Target, an excisionase family DNA-binding protein from Treponema: MAEEKSEIFDEILTTAEAAKYLKLSEQVVRRLDIPKMREGQIVRYRKKDLEAWVEARMQTVPEESPEA

Starting antibody Fv: VH: QVQLVQSGAEVRKPGASVTVSCKTSGYTFTRYAIVWVRQAPGQGLEWMGVITAKRGYTYFAQKFKGRVTLTRDTSTSTVFMELSSLRSDDTAIYYCARVGHTGGDPHGGVYFDFWGQGTLVTVSS VL: DIVMTQSPLSLPVTPGEAASISCRSSQSVEYVPDVHPLDWYLQKPGQSPQLLIYLASRRYTGVPHRFSGSGSGTEFTLKISRVEAEDVGVYYCMQSFSGYTFGQGTKVEIK

Predicted structure:
């Protein structure tokens, strides 16, 4: 299993959690070129890799998203 | 005016490394990622990797993983691409380009709106 | 690994006539309904590429209206309504759904 530095494992996401974070379907997320941690059929994502993907595609700051 | 100005042409032998710089001006450096794209003689365009300017996150085309290092210096608004273990088929023009984006969320897509002038890297035995 | 296939690869045209270039992706490039991160670039002889169209159909700032893009899913088209001499060069489509892959290019030339 991949080594994690976090004591609470809050840096590791399931595909469902990654999809919610990216606001994309799980099927789309699986097709993205984001690094995947695989154990058999189980796939996990490091949050920093999701953040990297978002930062490369993020709209220009300073658009803030007010709370809905 | 947005500009990306690249360092000059390089000649290297196989097995060496090369670093190409891309100095940006005319926009807020930390708001945009930089992509590197190369073009071998008489061939098409091929992306290599991307670096985000704010936090320096990088990711690479699978073909180039392990050979390409991208860094940036926010104080000079400059990005650097190092390609190691050079081979003769790495002879190409290397471009940097600014990664633009279209909306408030990550699925708005990107486009490369400003490009450097290109840097010829020749690898010859 | 999304492969982009352009046709034709060479397109001689008479000035003033229309030109049409197609680009096909090996997989859908649709993120969400009606959002297709598919660009078109022109590389004029001896120059760096320049952006023409993004999101399949949106014209980048300063691009003449004779350029238009359309398509969805896996099939995309760039049209030039009246080709001018300055439109000579190689046209590339590029997808940014997963990684950034370019088509092989379509060389447009006069006559």
């Amino acid at each position: 299993m991949a080594e994690e530095k976090s004591e609470i494992f809050d840096e590791i996401l399931t595909t469902a959690e990654a999809a919610k974070y990216l606001k994309l379907s799980e099927q789309v997320v699986r097709r993205l070129d984001i690094p995947k941690m695989r154990e058999g059929q189980i796939v996990r994502y490091r949050k920093k890799d999701l953040e990297a993907w978002v930062e490369a595609r993020m709209q220009t700051v300073p658009e803030e998203s007010p709370e809905a | 005016q947005v500009q990306l100005v690249q360092s000059g042409a390089e000649v290297r032998k196989p097995g060496a490394s090369v670093t190409v710089s891309c100095k940006t001006s005319g926009y807020t450096f930390t708001r945009y990622a930089i992509v590197w794209v190369r073009q071998a003689p008489g061939q098409g365009l091929e992306w290599m990797g991307v670096i985000t300017a704010k936090r320096g996150y990088t990711y690479f085309a699978q073909k180039f993983k392990g050979r390409v290092t991208l860094t940036r210096d926010t104080s000079t608004s400059t990005v650097f691409m190092e390609l190691s273990s050079l081979r003769s088929d790495d002879t190409a023009i290397y471009y940097c380009a600014r990664v633009g984006h279209t909306g408030g969320d990550p699925h708005g897509g990107v486009y490369f709106d400003f490009w450097g002038q290109g840097t010829l890297v020749t690898v010859s035995s | 690994d999304i492969v982009m296939t352009q046709s034709p690869l060479s397109l001689p045209v008479t000035p003033g006539e229309a030109a049409s270039i197609s680009c096909r992706s090996s997989q859908s490039v649709e993120y969400v309904p009606d959002v297709h991160p598919l660009d078109w670039y022109l590389q004029k002889p001896g120059q760096s590429p320049q952006l023409l169209i993004y999101l399949a159909s949106r014209r980048y700032t300063g691009v003449p209206h004779r350029f238009s893009g359309s398509g969805s899913g896996t099939e995309f088209t760039l049209k030039i309504s009246r080709v001018e001499a300055e439109d000579v060069g190689v046209y590339y489509c590029m997808q940014s759904f997963s990684g950034y892959t370019f088509g092989q290019g379509t060389k447009v030339e006069i006559k």

The site spans a helical region of the target from Lys48 to Arg57, the loop that follows it to Pro62, and an earlier stretch from Leu22 to Pro35. At the start, CDR-H2 lies against Glu51, Ala52, Glu55 and Ala56, while CDR-H3 reaches Leu22 to Leu24, Trp53 and Arg57 to Thr60. The VL loops cover Val28, Arg31 to Asp33, Trp53 and Arg57.

Antibody residues are marked VH or VL, and unmarked residues belong to the target. Numbering is sequential along each chain. Nothing here is measured in a lab: the structures are predicted, and each effect is judged by computation. Each design is built on and compared with the baseline, the best design so far.

## Design 1

Together, VH R31N, A53L and G103S leave computed binding about level. All three sit at the fringe. VH position 31 swaps light contact with Thr60 and Pro62 for light contact with Gln59, VH Leu53 just reaches Glu55, and VH Ser103 loses the glycine's faint touch on Met58 and Gln59. The edits are dropped.

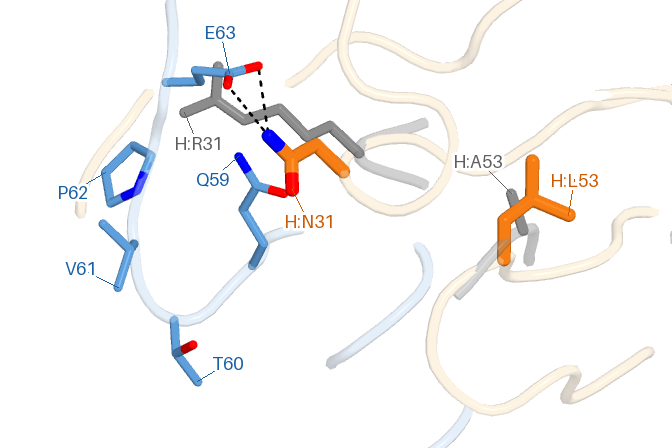
VH R31N and A53L with target Gln59 to Glu63, showing old side chains in gray, new ones in orange and target residues in blue. Only one of the repeated predictions is pictured each time, with dashes for its possible hydrogen bonds; the text counts only contacts that most of the models share.

## Design 2

VH Y59H is predicted to improve binding. The tyrosine in CDR-H2 packs on Ala56, whereas the histidine rests against Asp33 and hydrogen bonds to both its side chain and its backbone. An imidazole can donate and accept hydrogen bonds, so a good polar match to the aspartate is the likely explanation. This design becomes the baseline.

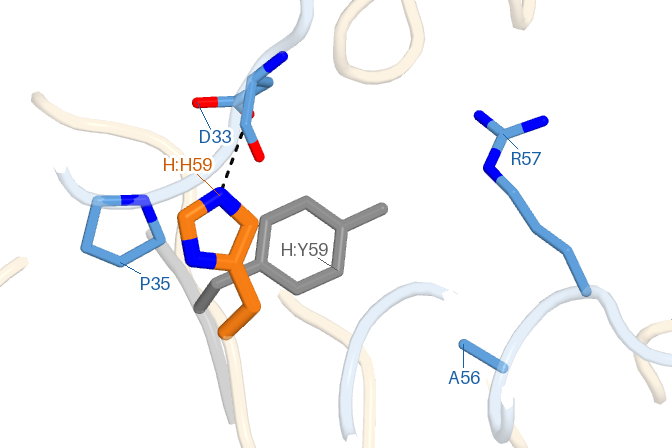
VH Y59H with target Asp33, Pro35, Ala56 and Arg57.

## Design 3

VH R31N on its own is expected to leave affinity much the same. In this baseline, VH Arg31 of CDR-H1 packs on Thr60 and hydrogen bonds to the Val61 backbone. The asparagine bonds to Thr60 instead, apparently an even trade, and is not kept.

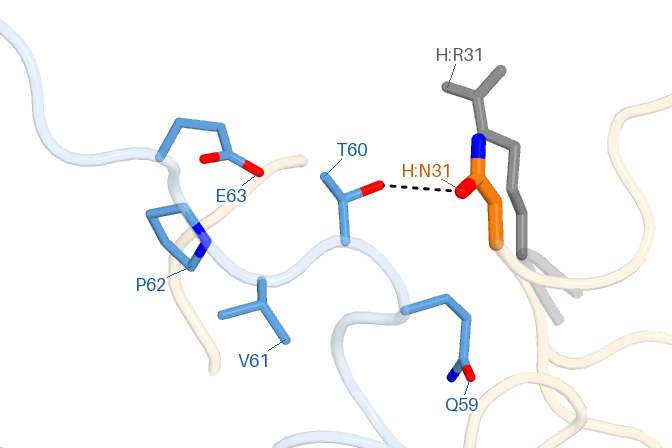
VH R31N beside target Gln59 to Glu63.

## Design 4

With VH V110I, computed binding holds steady. Valine and isoleucine both pack on Arg57 from CDR-H3, and the extra carbon finds no new partner. The valine stays.

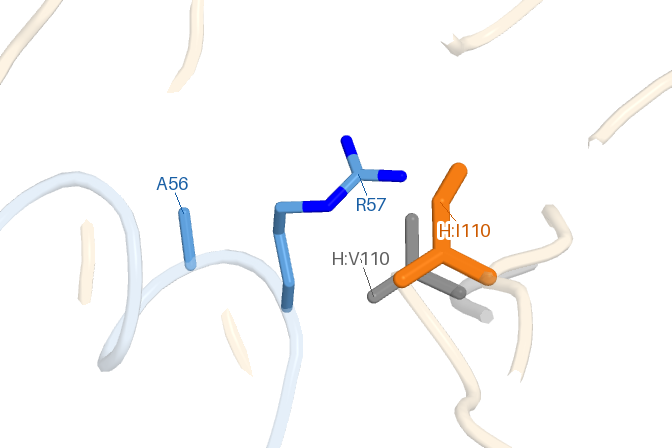
VH V110I with target Ala56 and Arg57.

## Design 5

VH K54R has no clear predicted effect on binding. The lysine only grazes Glu55, while the arginine forms a salt bridge with it. The new pair may add little because neighboring VH Arg55 already serves that carboxylate. The baseline is unchanged.

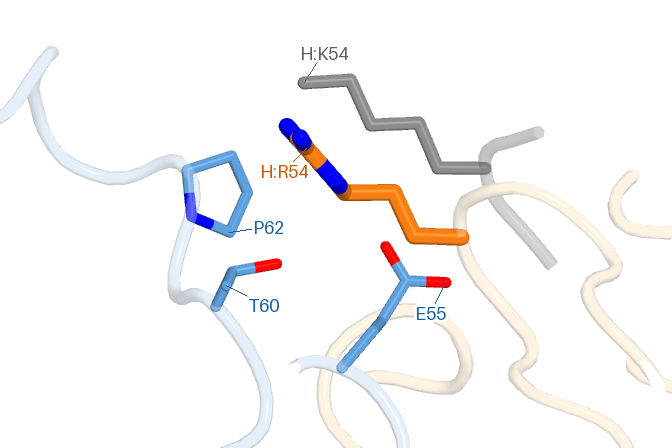
VH K54R with target Glu55, Thr60 and Pro62.

## Design 6

VH D105S is expected to bind about as well as the baseline. This CDR-H3 aspartate has no stable contact with the target, and the serine merely brushes Arg57 and Met58. The edit is set aside.

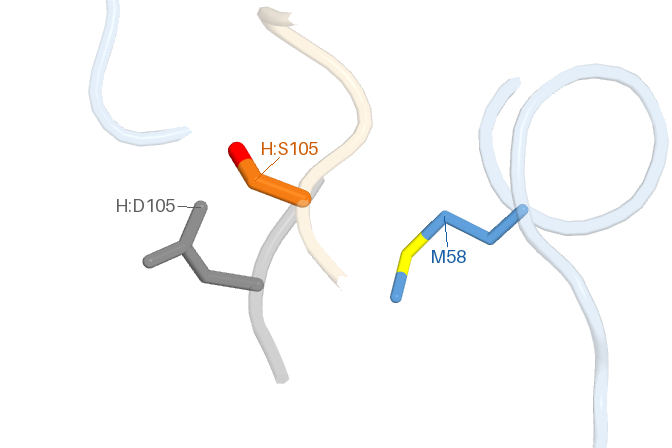
VH D105S near target Met58.

## Design 7

VL Y31L is expected to enhance affinity. The tyrosine in CDR-L1 packs on Leu32, Trp53 and Arg57 and hydrogen bonds to Arg57. The leucine gives these up and packs on Leu24, while across the interface VH Tyr57 gains a hydrogen bond to Glu51.

The local contacts alone do not explain the gain. A smaller aliphatic side chain may suit this hydrophobic patch and let the Fv settle more comfortably. The new baseline carries VH Y59H and VL Y31L.

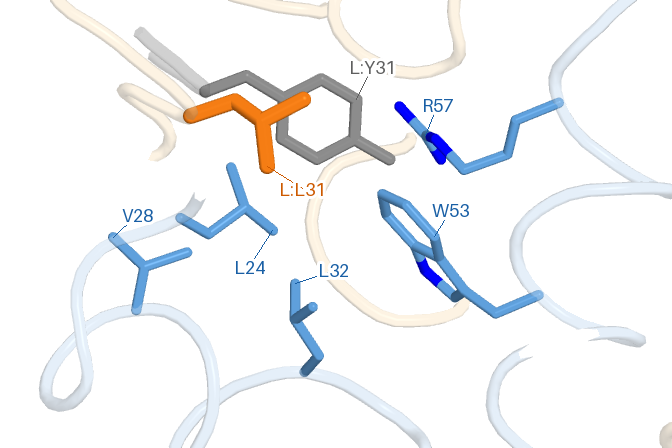
VL Y31L among target Leu24, Val28, Leu32, Trp53 and Arg57.

## Design 8

On this baseline, VH K54R makes no real difference to computed binding. The lysine skims Glu55 and Thr60 to Glu63, and the arginine skims Glu55, Thr60 and Val61, this time without a salt bridge. The lysine is retained.

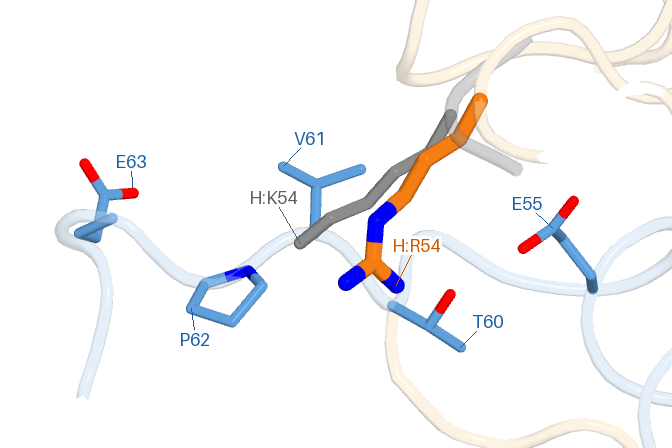
VH K54R with target Glu55 and Thr60 to Glu63.

## Design 9

The design with VH Y57R, VH G104P and VL G99E is expected to be a weaker binder. VH Tyr57 lies along Glu51, Ala52 and Glu55 and hydrogen bonds to Glu51. The arginine keeps the Ala52 packing but leaves Glu51 and forms a salt bridge with Glu55, as VH Arg55 loses its own. VH position 104 only grazes Met58 either way, and VL Glu99 gains packing and a backbone hydrogen bond at Asp33.

Losing the aromatic ring could be the cost, as could placing a glutamate beside an aspartate. The edits cannot be separated, and none is kept.

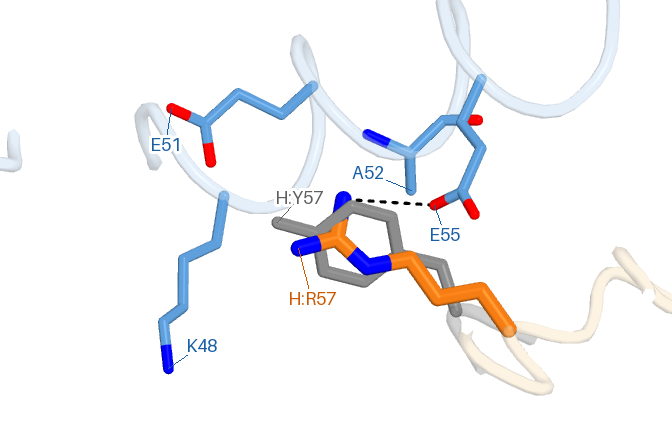
VH Y57R with target Lys48, Glu51, Ala52 and Glu55.

## Design 10

VH R31N, now alongside VL Leu31, leaves predicted affinity essentially unchanged. Both arginine and asparagine pack on Gln59, though the backbone-to-backbone hydrogen bond with Thr60 disappears. That bond seems dispensable here, and the baseline stands.

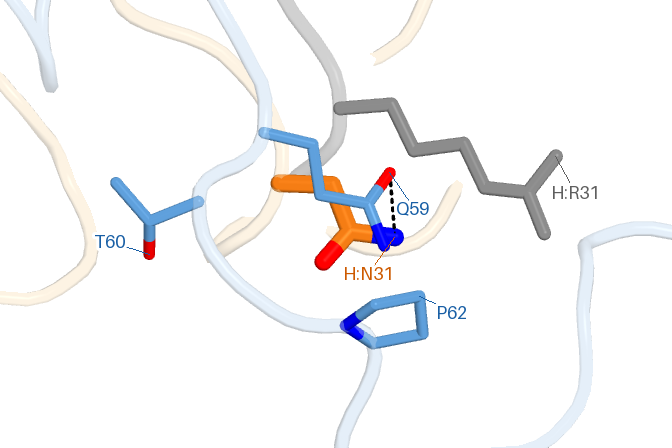
VH R31N with target Gln59, Thr60 and Pro62.

## Design 11

Computed binding barely moves when VH D105S is made on the current baseline. Aspartate and serine both make only glancing contact with Arg57 and Met58, so the charge appears to matter little. The edit is not adopted.

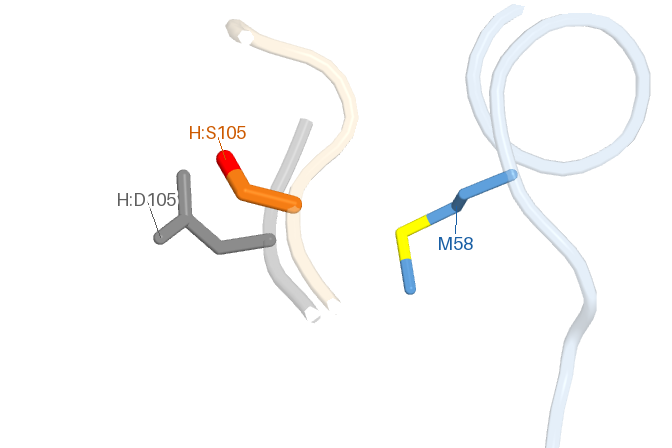
VH D105S beside target Met58.

## Design 12

Combining VH Y57R with VL P37F and F97Y is predicted to impair binding severely. In the baseline, VH Tyr57 holds Glu51, Ala52 and Glu55, VL Pro37 just touches Arg57, and VL Phe97 packs on Val28, Arg31 and Leu32. The edited Fv cannot be placed reliably on the target, so its contacts offer no explanation.

VH Y57R also appears in design 9, which makes it a suspect. A bulky ring at VL 37 or a hydroxyl in the largely nonpolar patch at VL 97 could also contribute. All three edits are discarded.

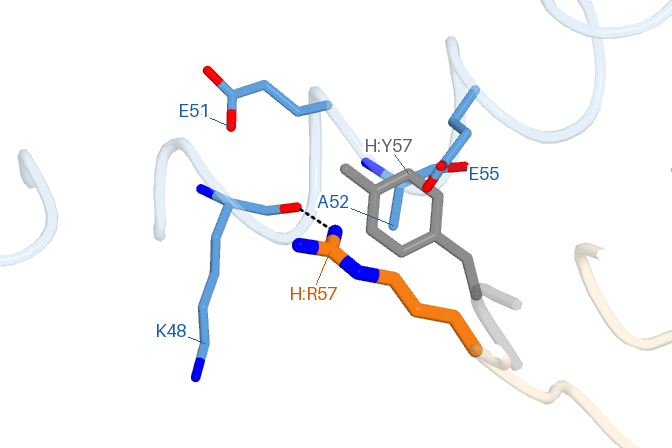
VH Y57R shown with target Lys48, Glu51, Ala52 and Glu55.

## Design 13

VH Y32H is predicted to be neutral for binding. The tyrosine lightly touches Gln59, and the histidine adds a faint contact with Glu67. Elsewhere, VH Arg98 gains a salt bridge to Glu67 while VH His101 loses a hydrogen bond to the Gln59 backbone. These shifts may offset each other, and the edit is dropped.

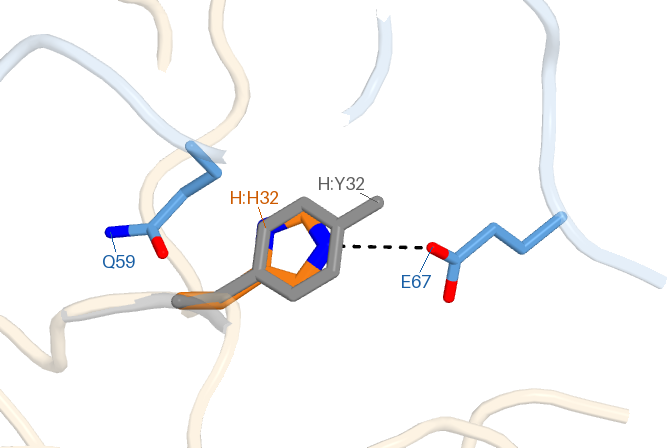
VH Y32H with target Gln59 and Glu67, the old binder overlaid on the new pose.

## Design 14

With VH R55E, VL E30T and VL S98G, computed binding goes down sharply. VH Glu55 keeps the arginine's packing and backbone hydrogen bond to target Glu55, but a salt bridge gives way to a pair of like charges. VL Gly98 only brushes Asp33, losing the serine's packing on Leu32 and its hydrogen bonds to the Arg31 and Asp33 backbones. VL position 30 grazes Val28 before and after, and VH Lys54 gains a backbone hydrogen bond to Glu55.

Charge repulsion and the missing serine hydroxyl are both plausible causes, though neither is tested alone. The baseline stays.

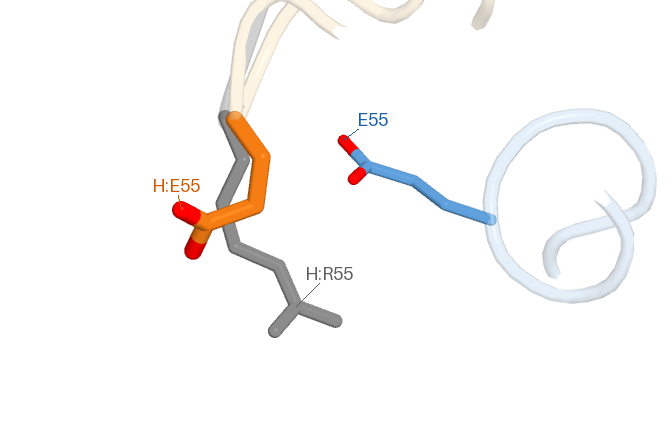
VH R55E with target Glu55, the old binder overlaid on the new pose.

## Design 15

The combination of VH R31T, VH Y32S and VL P37L is expected to be a stronger binder. VH Thr31 preserves the arginine's packing on Gln59 and backbone-to-backbone hydrogen bond with Thr60. VH Ser32 loses the tyrosine's faint contact with Gln59, and VL Leu37 just touches Arg57, as the proline does.

The gains lie elsewhere: VH Lys54 now packs on Thr60 and VL Leu31 on Trp53, although VH His107 loses a hydrogen bond to the Lys23 backbone. Smaller CDR-H1 side chains or a freer CDR-L1 backbone may let the loops seat better, but no single edit can be credited. All three enter the baseline.

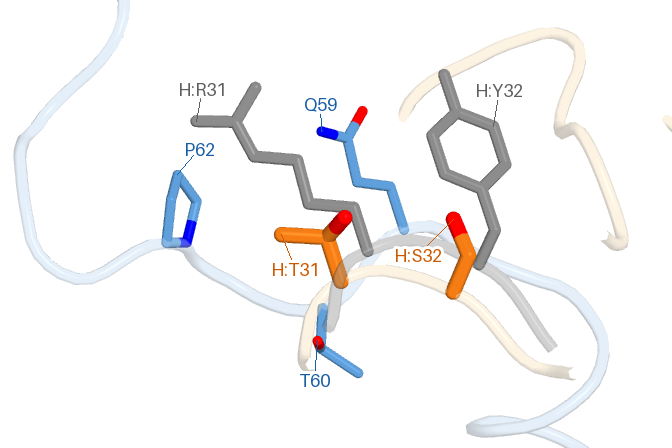
VH R31T and Y32S with target Gln59, Thr60 and Pro62.

## Design 16

VH T52S is expected to reduce affinity. Serine keeps the threonine's hydrogen bond and packing with Glu55 but no longer packs on Ala56, which VH Ala33 now contacts. VH Tyr57 also lets go of Glu51, and VH Pro106 of Val54. The threonine's methyl group probably fills space against the helix and steadies the surrounding fit, so VH Thr52 remains.

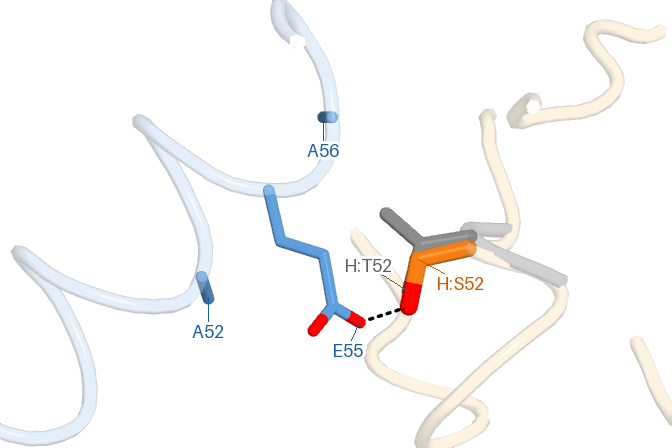
VH T52S with target Ala52, Glu55 and Ala56.

## Design 17

VL S28E neither raises nor lowers computed binding appreciably. Both residues hydrogen bond to Arg31 through their own backbone, which needs no particular side chain. The glutamate forms no salt bridge with the arginine and is not kept.

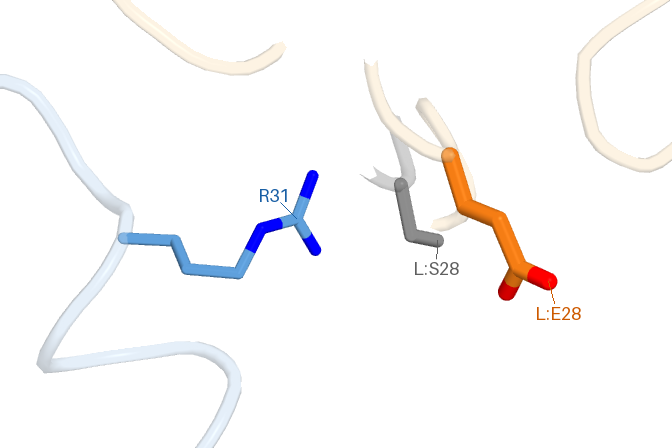
VL S28E beside target Arg31.

## Design 18

For VH R55H, predicted affinity stays close to the baseline. The arginine's salt bridges with Glu51 and Glu55 go, but the histidine keeps the packing and backbone hydrogen bond at Glu55 and adds a side-chain hydrogen bond. VH Lys54 loses Thr60 and VH Tyr57 loses Glu51, so those contacts alone are unlikely to explain designs 15 and 16. A hydrogen-bonding partner for Glu55 seems sufficient here, even without a full positive charge. The edit is not carried forward.

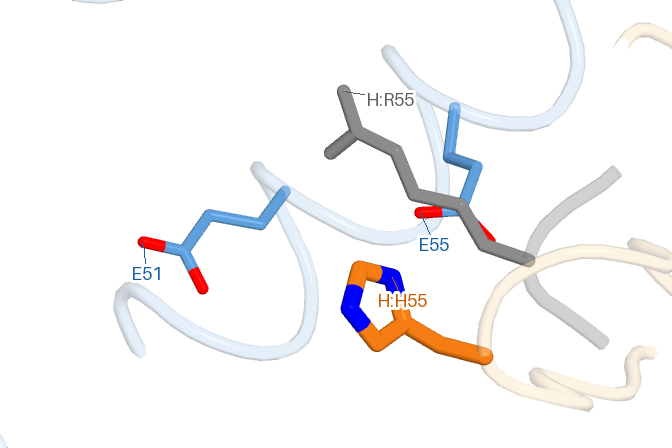
VH R55H with target Glu51 and Glu55.

## Final design and what the target wants

The best design overall is design 15, which carries VH R31T, Y32S and Y59H with VL Y31L and P37L. It is expected to be a much stronger binder than the starting Fv, and its interface is predicted with confidence.

Final sequence: VH: QVQLVQSGAEVRKPGASVTVSCKTSGYTFTTSAIVWVRQAPGQGLEWMGVITAKRGYTHFAQKFKGRVTLTRDTSTSTVFMELSSLRSDDTAIYYCARVGHTGGDPHGGVYFDFWGQGTLVTVSS VL: DIVMTQSPLSLPVTPGEAASISCRSSQSVELVPDVHLLDWYLQKPGQSPQLLIYLASRRYTGVPHRFSGSGSGTEFTLKISRVEAEDVGVYYCMQSFSGYTFGQGTKVEIK

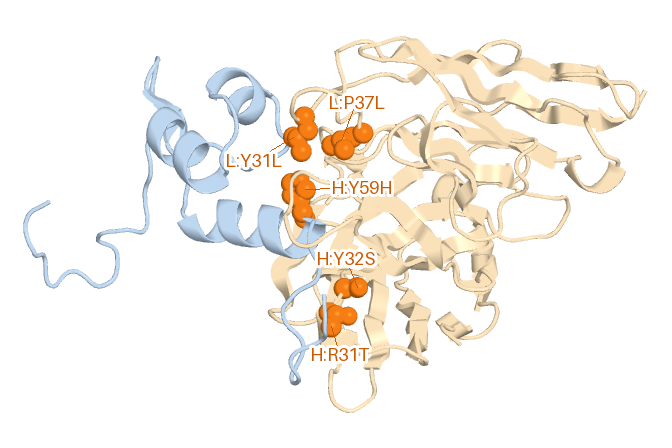
The final complex, with the target in pale blue, the binder in pale orange and side chains that differ from the start as orange spheres.

Along the acidic helix, the predictions favor threonine over serine at VH 52, against Glu55 and Ala56, and accept arginine or histidine at VH 55. They also support keeping tyrosine at VH 57 over Glu51 and Ala52, though it is only ever replaced alongside other edits. Asp33 is best met by histidine at VH 59, and the Leu24 and Trp53 patch by leucine rather than tyrosine at VL 31.

The final model also relies on VL Phe97 for packing on Val28, Arg31 and Leu32, and on the VL Ser98 hydroxyl for bonds to the target backbone. CDR-H3 adds VH His101, Pro106, His107 and a branched hydrophobic residue at VH 110. Small polar residues at VH 31 and 32 with leucine at VL 37 are favored as a set.

The predictions argue against shortening VH Thr52, and against the combinations that put arginine at VH 57 or pair glutamate at VH 55 with glycine at VL 98. The swaps tried at VH 54, VH 105 and VL 28 bring no computed gain, even when one adds a salt bridge.